Biochemist: The target is small ribosomal subunit protein uS17 from Anaeromyxobacter sp.: MERGNRKSRIGVVVSNKMAKTVVVKVERRVADPKYGKIVKRAEKYKAHDENNACQIGDKVRIVETRPMSKDKRWRIAETLEKAEV

The starting antibody Fv is: VH: EVQLQESGPSLVKPSQTLSLTCSVTGDSVTRGWWSWIRKFPGNKLEYMGYIDSGGDTDYHPSLKSRISITRDTSKNQHYLQLSSVTTEDTATYYCANLFRHYWGEGTLVTVSA VL: DIVLTQSPATLSVTPGDSVSLSCRASQSVESFLHWYQQKSHESPRLLIKYASESVSGIPSRFSGSGSGTDFTLSINSVETEDFGMYFCQQDSYLPATFGGGTKLEIK

Computed backbone of the complex, before any changes:
Amino acid sequence: MERGNRKSRIGVVVSNKMAKTVVVKVERRVADPKYGKIVKRAEKYKAHDENNACQIGDKVRIVETRPMSKDKRWRIAETLEKAEV
Amino acid sequence: EVQLQESGPSLVKPSQTLSLTCSVTGDSVTRGWWSWIRKFPGNKLEYMGYIDSGGDTDYHPSLKSRISITRDTSKNQHYLQLSSVTTEDTATYYCANLFRHYWGEGTLVTVSA
Amino acid sequence: DIVLTQSPATLSVTPGDSVSLSCRASQSVESFLHWYQQKSHESPRLLIKYASESVSGIPSRFSGSGSGTDFTLSINSVETEDFGMYFCQQDSYLPATFGGGTKLEIK
């Protein structure tokens, strides 16, 4: 089965209300095309969490996968930092 | 603290299968992504492949026909098998979790007649 | 695969010199670039993660900079224990890839 290069990203879990699915917020720093300043942009992704192990606030690594459902193309690869609150 | 330790034979004959074990302590092999990397003479590092938390594998295309990575969750170990070895497979082999930056101590495997 | 090109291949210095090691990626890896030191017969030691983040237990003379495609590891006032191999590694795209290394040796 042939795949292109799969992206890996880091974000923070912002929702874990769904079974085996979390929402991860990924921030990026990009130049504002109008003014050239560095600004933050954020995107949210649904990611598969097979063990329902993620908590809101966890810092996680996500990796692109083949679509698991209409909205889920990512998987939790690692929990990098656990939430302290 | 997570620790990884490679084990297996240090000498393998050409055409045979190289088999190595990675023993993991301080974490479960069912959590995260566990990988194999090798370092050739001349200091070139090659990422070989991984086994993920669900047990699925992904291999570097150059090795896909010869490599197998498996695990035994009851022993908390994962394994590398590399078939049909040649002298060009002589290298130091490491098991690792690259996303968390953990490396084993490495084991030298020499392929020689 | 993302190609990481390290330069120079070898860098000969006297202890006390300050040096910079270069790593260039074939396409943007954002900040997903990590630096390792490897001495003979040892496993790689993480020096800098995510381009510029410090790692606990690593001397402050090691620092990293860059983003996108161009990255630099800087060593202020090289010490005798710093001689060895230095690798960059990216994990912005899978499979993860490594640079060819820079050998830091005594002049």
């Amino acid at each position: 089965m042939e795949r292109g290069n799969r992206k890996s990203r880091i974000g923070v879990v912002v929702s874990n209300k769904m079974a085996k699915t979390v929402v991860v917020k990924v921030e990026r720093r990009v130049a504002d095309p109008k003014y050239g300043k560095i600004v933050k942009r954020a995107e949210k992704y649904k990611a598969h969490d097979e063990n329902n192990a993620c908590q809101i606030g966890d810092k996680v690594r996500i990796v692109e996968t083949r679509p698991m459902s209409k909205d889920k193309r990512w998987r939790i690869a690692e929990t990098l930092e656990k939430a302290e609150v | 603290e997570v620790q990884l330790q490679e084990s297996g034979p240090s000498l393998v004959k050409p055409s045979q299968t190289l088999s190595l074990t990675c023993s993991v302590t301080g974490d479960s092999v069912t959590r995260g992504w566990w990988s194999w990397i090798r370092k050739f003479p001349g200091n070139k590092l090659e990422y070989m492949g991984y086994i993920d938390s669900g047990g699925d594998t992904d291999y570097h295309p150059s090795l896909k026909s010869r490599i197998s990575i498996t695990r035994d969750t009851s022993k908390n170990q994962h394994y590398l098998q590399l078939s049909s070895v040649t002298t060009e497979d002589t290298a130091t082999y490491y098991c690792a979790n690259l996303f968390r930056h953990y490396w084993g101590e490495g084991t030298l495997v020499t392929v020689s007649a | 695969d993302i190609v990481l090109t390290q330069s120079p291949a070898t860098l000969s210095v006297t202890p006390g010199d300050s040096v910079s090691l270069s790593c260039r990626a074939s396409q943007s890896v954002e900040s997903f670039l990590h630096w390792y030191q490897q001495k003979s017969h040892e496993s790689p030691r993480l020096l800098i993660k995510y381009a510029s983040e410090s790692v606990s237990g690593i001397p402050s003379r090691f620092s990293g900079s860059g983003s996108g495609t161009d990255f630099t590891l800087s060593i202020n006032s090289v010490e005798t224990e710093d001689f060895g191999m230095y690798f960059c590694q990216q994990d912005s795209y899978l499979p993860a890839t490594f640079g060819g290394g820079t050998k830091l040796e005594i002049k």

Structural biologist: All structures and binding changes here are predictions, not measurements.

Biochemist: Numbering each chain sequentially, with H: for heavy, L: for light and no prefix for the target, is the variant with H:N97Q, L:D91G and L:L94Y a gain, a loss or neutral?

Structural biologist: A large predicted loss. Originally, H:N97 hydrogen-bonds to E78, L:D91 forms a salt bridge with R61, and L:L94 rests against R6 and V63. The variant has no reliable pose. Glycine cannot keep that bridge, which may contribute.

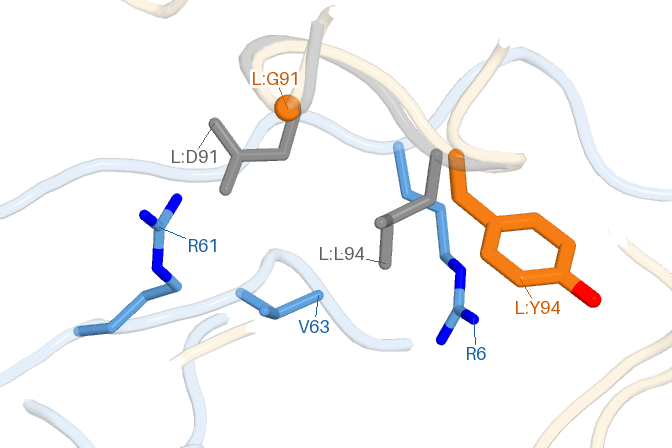
L:L94Y and L:D91G overlaid on the earlier pose near R6, R61 and V63, with old side chains gray, new ones orange and target residues blue. Only one of the repeated predictions is pictured each time, with dashes for its possible hydrogen bonds; a bond that most other predictions lack is treated as absent in the text.

Biochemist: Any binding penalty from H:N97R, L:D91Q and L:S92V?

Structural biologist: Yes, a heavy predicted penalty, with no dependable pose. Glutamine lacks the charge that pairs L:D91 with R61, and valine lacks the hydroxyl that L:S92 offers R9. Either could matter, as could arginine's bulk.

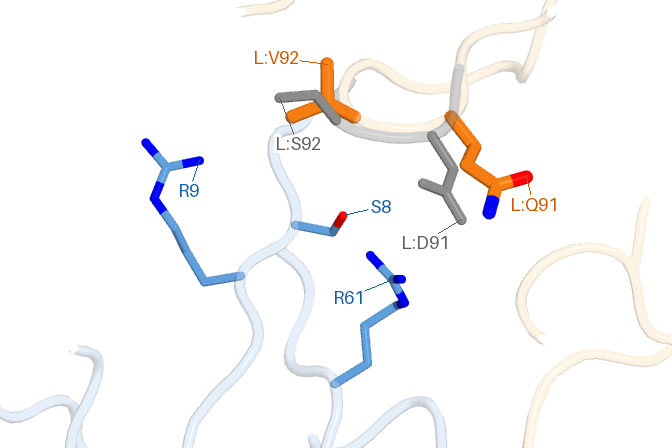
L:S92V and L:D91Q beside S8, R9 and R61.

Biochemist: Do H:D52S, L:S92D and L:L94M make this a weaker binder?

Structural biologist: Yes, weaker in the model. L:D92 gains a salt bridge to K7 but loses serine's hydrogen bonds to R9. L:M94 keeps the backbone bond to R6 without leucine's packing against R6 and V63, while H:52 only grazes R75 either way. The light-chain losses may outweigh the gains, which include heavy-chain contacts with N51 and R75.

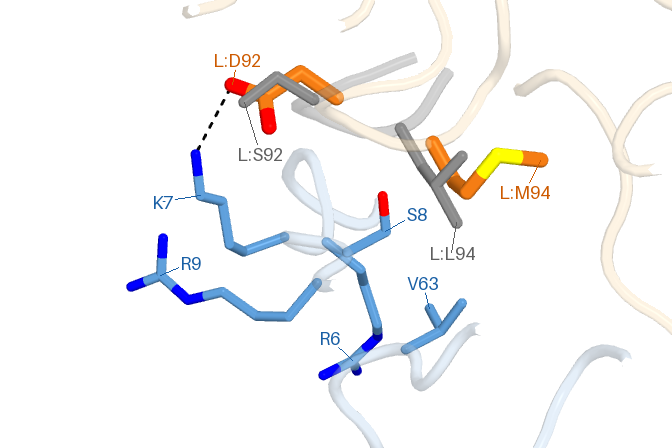
L:S92D and L:L94M with R6, K7, R9 and V63.

Biochemist: I wonder whether H:D56S, H:R100L and L:Y93I weaken binding.

Structural biologist: They are predicted to weaken it greatly. In the running best, H:R100 lies against E78, L:Y93 against N5 and K7, and H:D56 hardly reaches R75. Losing the positive charge or the aromatic ring could hurt, but the new contacts are uncertain.

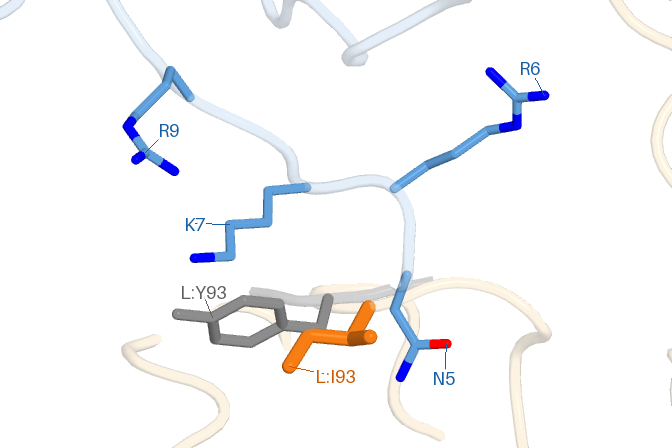
L:Y93I among N5, R6, K7 and R9.

Biochemist: How would you label L:F32W alone: gain, loss or neutral?

Structural biologist: A large computed loss. L:F32 nestles against R9, I10 and R61. Tryptophan's larger ring probably doesn't fit there, though no trustworthy pose confirms that.

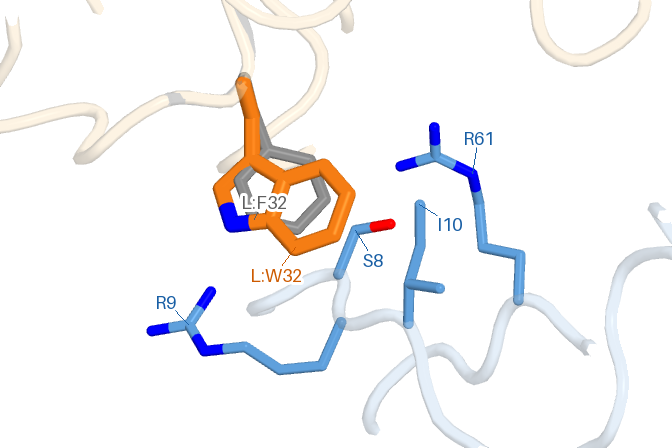
L:F32W overlaid on the earlier pose beside R9, I10 and R61.

Biochemist: Any penalty from H:D58N?

Structural biologist: None; it's a predicted bonus, and this becomes the running best. Aspartate's salt bridges to R3 and R6 give way to asparagine resting against R6. H:D56 now pairs with R6, H:W33 reaches R75 and L:F32 reaches S8, although hydrogen bonds to E78 and R6 disappear. The benefit may come from that wider rearrangement.

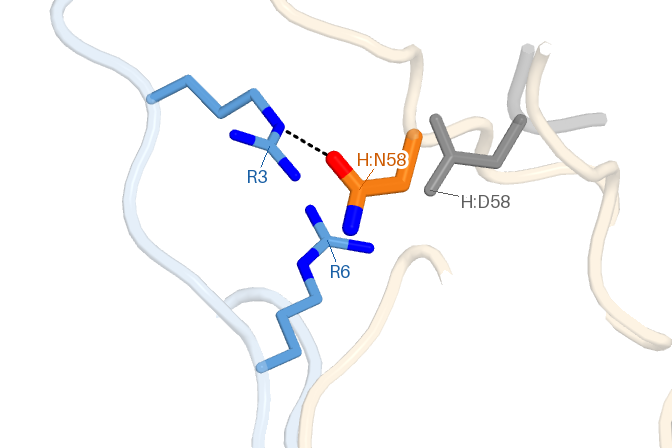
H:D58N with R3 and R6.

Biochemist: Does H:W33D make it a weaker binder?

Structural biologist: No, predicted binding is about unchanged, so the running best keeps tryptophan. Its ring covers V63, R75 and A77, whereas aspartate forms a salt bridge with R75. Charge pairing seems to roughly compensate for the lost packing.

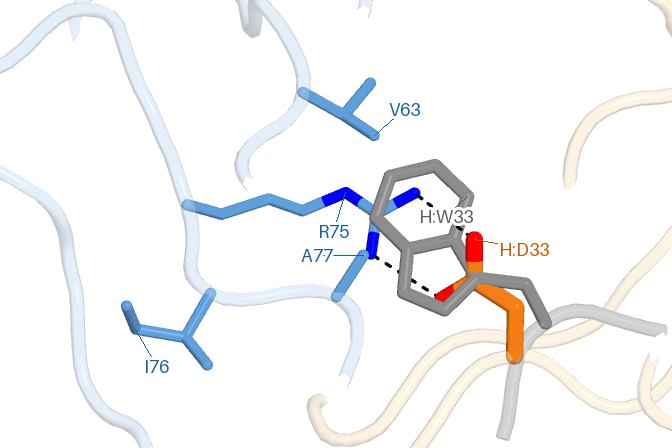
H:W33D near V63, R75 and A77.

Biochemist: Could you tell me whether H:D56Y weakens binding?

Structural biologist: It does, by the prediction. Tyrosine leans on R75 but gives up aspartate's salt bridges to R6 and R66, and H:N58 loses its R6 contact too. With H:58 already neutral, this loop may be short of an acid for R6.

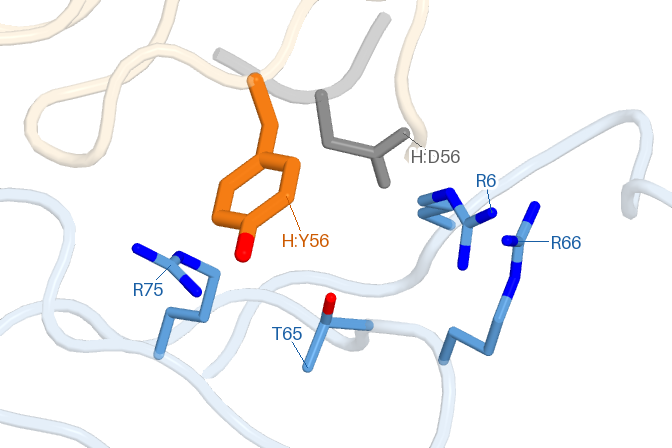
H:D56Y with R6, R66 and R75.

Biochemist: Gain, loss or neutral for H:S53A, L:F32A, L:Y93K and L:L94M?

Structural biologist: A large predicted loss, without a credible pose. Alanine removes the L:F32 ring from S8, R9, I10 and R61, and lysine brings positive charge where L:Y93 meets K7. Both are plausible causes, but neither is isolated.

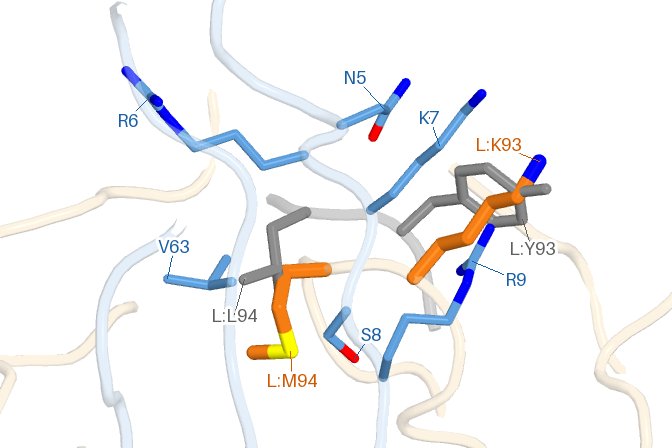
L:L94M and L:Y93K near N5, R6, K7 and V63.

Biochemist: Is there a penalty for H:Y50F, L:E30F, L:Y93S and L:L94I?

Structural biologist: Yes, a severe one in the model, which cannot place this variant reliably. The mutations remove the L:E30 charge that pairs with R28 and the L:Y93 ring beside N5 and K7, and reshape the side chain touching V63. Those costs may add up.

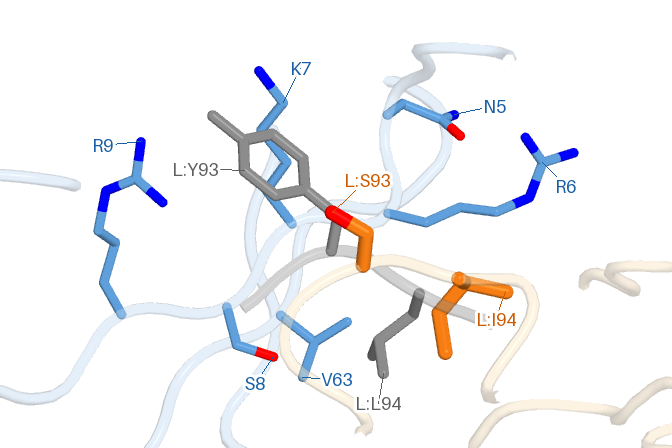
L:L94I and L:Y93S near N5, R6, K7 and V63.

Biochemist: Do H:W33F, H:S53I and L:S31Q weaken the binder?

Structural biologist: No, computed binding is about the same, and the running best stands. H:F33 keeps tryptophan's packing against V63 and A77 but not R75. H:I53 settles against E50 and A77, where serine only brushes R75 and I76, so the changes may cancel. L:31 makes no lasting contact either way.

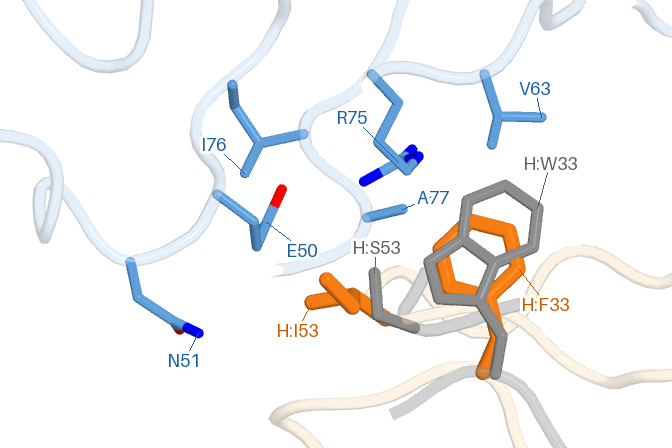
H:W33F and H:S53I with E50, V63, R75 and A77.

Biochemist: I wonder whether L:Y50F, L:S92T, L:Y93W and L:L94E give a weaker binder.

Structural biologist: Yes, a far weaker one by the prediction, with no reliable pose. Phenylalanine lacks the hydroxyl that L:Y50 offers R61, and glutamate puts a charge where L:L94 meets hydrophobic V63. Either might contribute, as might the extra bulk where L:S92 pairs with the S8 backbone and L:Y93 covers N5 and K7.

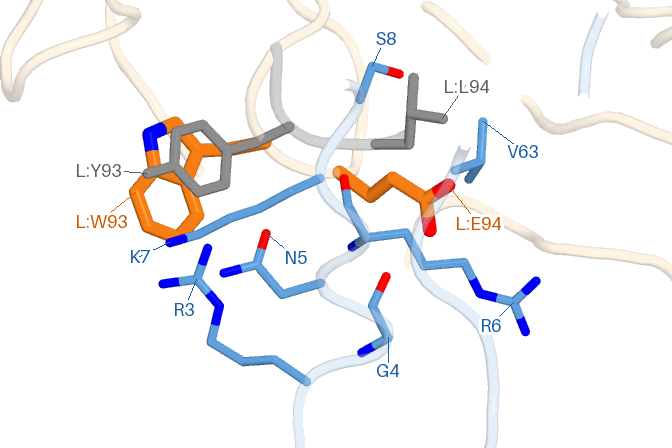
L:L94E and L:Y93W near N5, R6, K7 and V63.

Biochemist: Is combining H:W33F, H:S53I, H:D56Y and H:N58D a gain, a loss or neutral?

Structural biologist: A predicted gain, and all four enter the running best. H:F33 now lies against A77 and E78, where tryptophan covers V63, R75 and A77. H:I53 contacts I76, A77 and E78, and its backbone hydrogen-bonds to N51 and A77. H:Y56 meets R75, while the restored H:D58 pairs with R3 and R6. That acid may free H:56 to be aromatic, which would explain why tyrosine fares differently here, though no single mutation can take the credit. Elsewhere, H:N97 regains its hydrogen bond to E78 and L:S92 its backbone bond to R9, while H:F99 loses contact with V63 and A77.

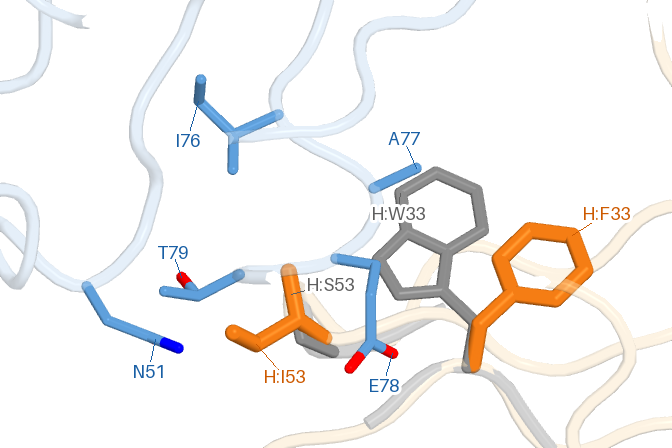
H:W33F and H:S53I near N51, I76, A77 and E78, with the old binder overlaid on the new pose.

Biochemist: Any penalty from H:H101F, L:F32Y and L:A96L?

Structural biologist: None; the prediction is a bonus, and all three join the running best. L:Y32 keeps the ring's contacts with R9, I10 and R61 and adds a hydrogen bond to the I10 backbone. That is a plausible cause, although H:101 and L:96, which don't consistently touch the target before or after, could act indirectly.

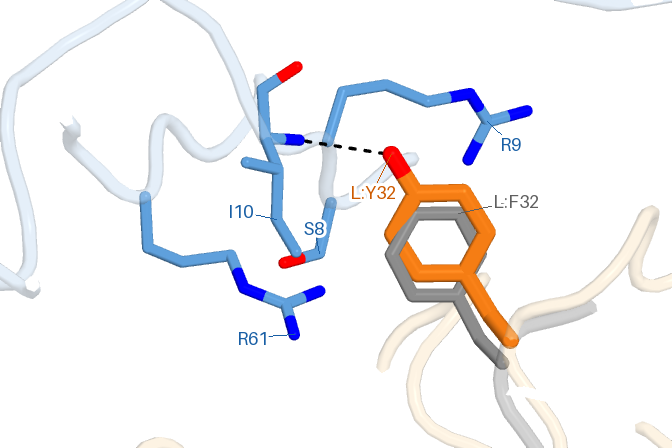
L:F32Y beside S8, R9, I10 and R61.

Biochemist: Do H:G32T, H:D58S and L:L94Y make it weaker?

Structural biologist: Yes, predicted binding is weaker. H:S58 trades the R6 salt bridge for a hydrogen bond. L:Y94 keeps V63 and adds packing against R6 and S8, while H:32 stays marginal. Leaving R6 without an acid at H:56 or H:58 may again be the cost.

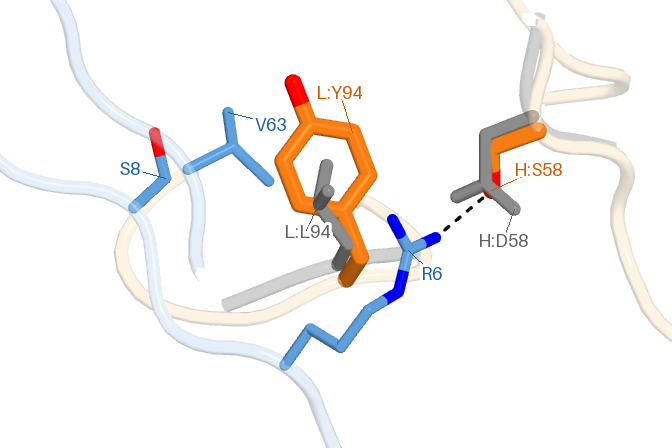
L:L94Y and H:D58S with R6, S8 and V63.

Biochemist: Could you tell me whether H:F99Q, H:R100Y, L:Y32A and L:L94P weaken binding?

Structural biologist: Yes, greatly in the prediction, and the pose is uncertain. Two rings flanking R61 disappear, along with the H:R100 charge that pairs with E78. Proline also lacks an amide hydrogen, which may disrupt the backbone bond between L:94 and R6.

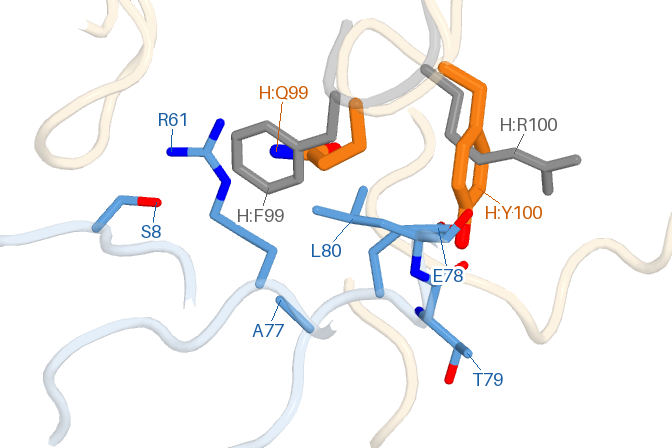
H:F99Q and H:R100Y overlaid on the earlier pose near R61, A77 and E78.

Biochemist: Which design is best overall?

Structural biologist: The one carrying H:W33F, H:S53I, H:D56Y, H:H101F, L:F32Y and L:A96L, with H:58 back to aspartate. Its interface is confidently modelled, and it is predicted to bind far better than the start: VH: EVQLQESGPSLVKPSQTLSLTCSVTGDSVTRGFWSWIRKFPGNKLEYMGYIDIGGYTDYHPSLKSRISITRDTSKNQHYLQLSSVTTEDTATYYCANLFRFYWGEGTLVTVSA VL: DIVLTQSPATLSVTPGDSVSLSCRASQSVESYLHWYQQKSHESPRLLIKYASESVSGIPSRFSGSGSGTDFTLSINSVETEDFGMYFCQQDSYLPLTFGGGTKLEIK

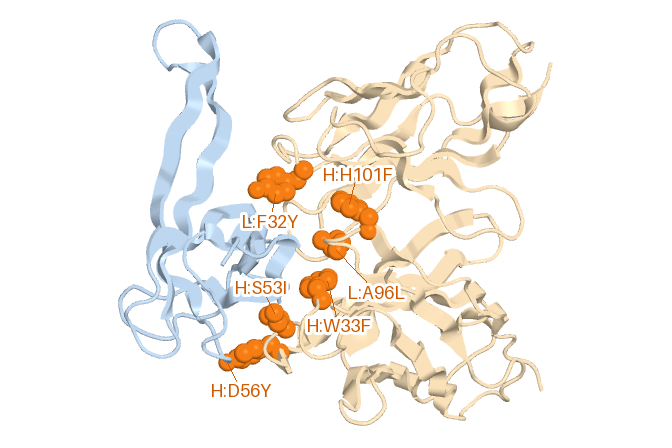
The whole final complex, with the target pale blue, the binder pale orange and side chains that differ from the start as orange spheres.

Biochemist: What does this target want from a binder?

Structural biologist: The predictions favor acids facing its arginines: L:D91 at R61, L:E30 at R9, H:D52 at R75, and H:D58 or H:D56 at R6. They favor a single aromatic ring at L:32 against R9, I10 and R61, with L:Y50 and H:F99 also meeting R61. L:S92 and L:L94 pair with the backbone of S8 and R6, while L:Y93 covers N5 and K7. Hydrophobic H:F33 and H:I53 sit against A77 and E78, H:Y56 lies on R75, and H:N97 and H:R100 give E78 polar partners.

They disfavor tryptophan at L:32 and leaving both H:56 and H:58 neutral. Every variant altering any of L:91 through L:94 also fares worse, so that stretch looks worth preserving, though those mutations always come with others.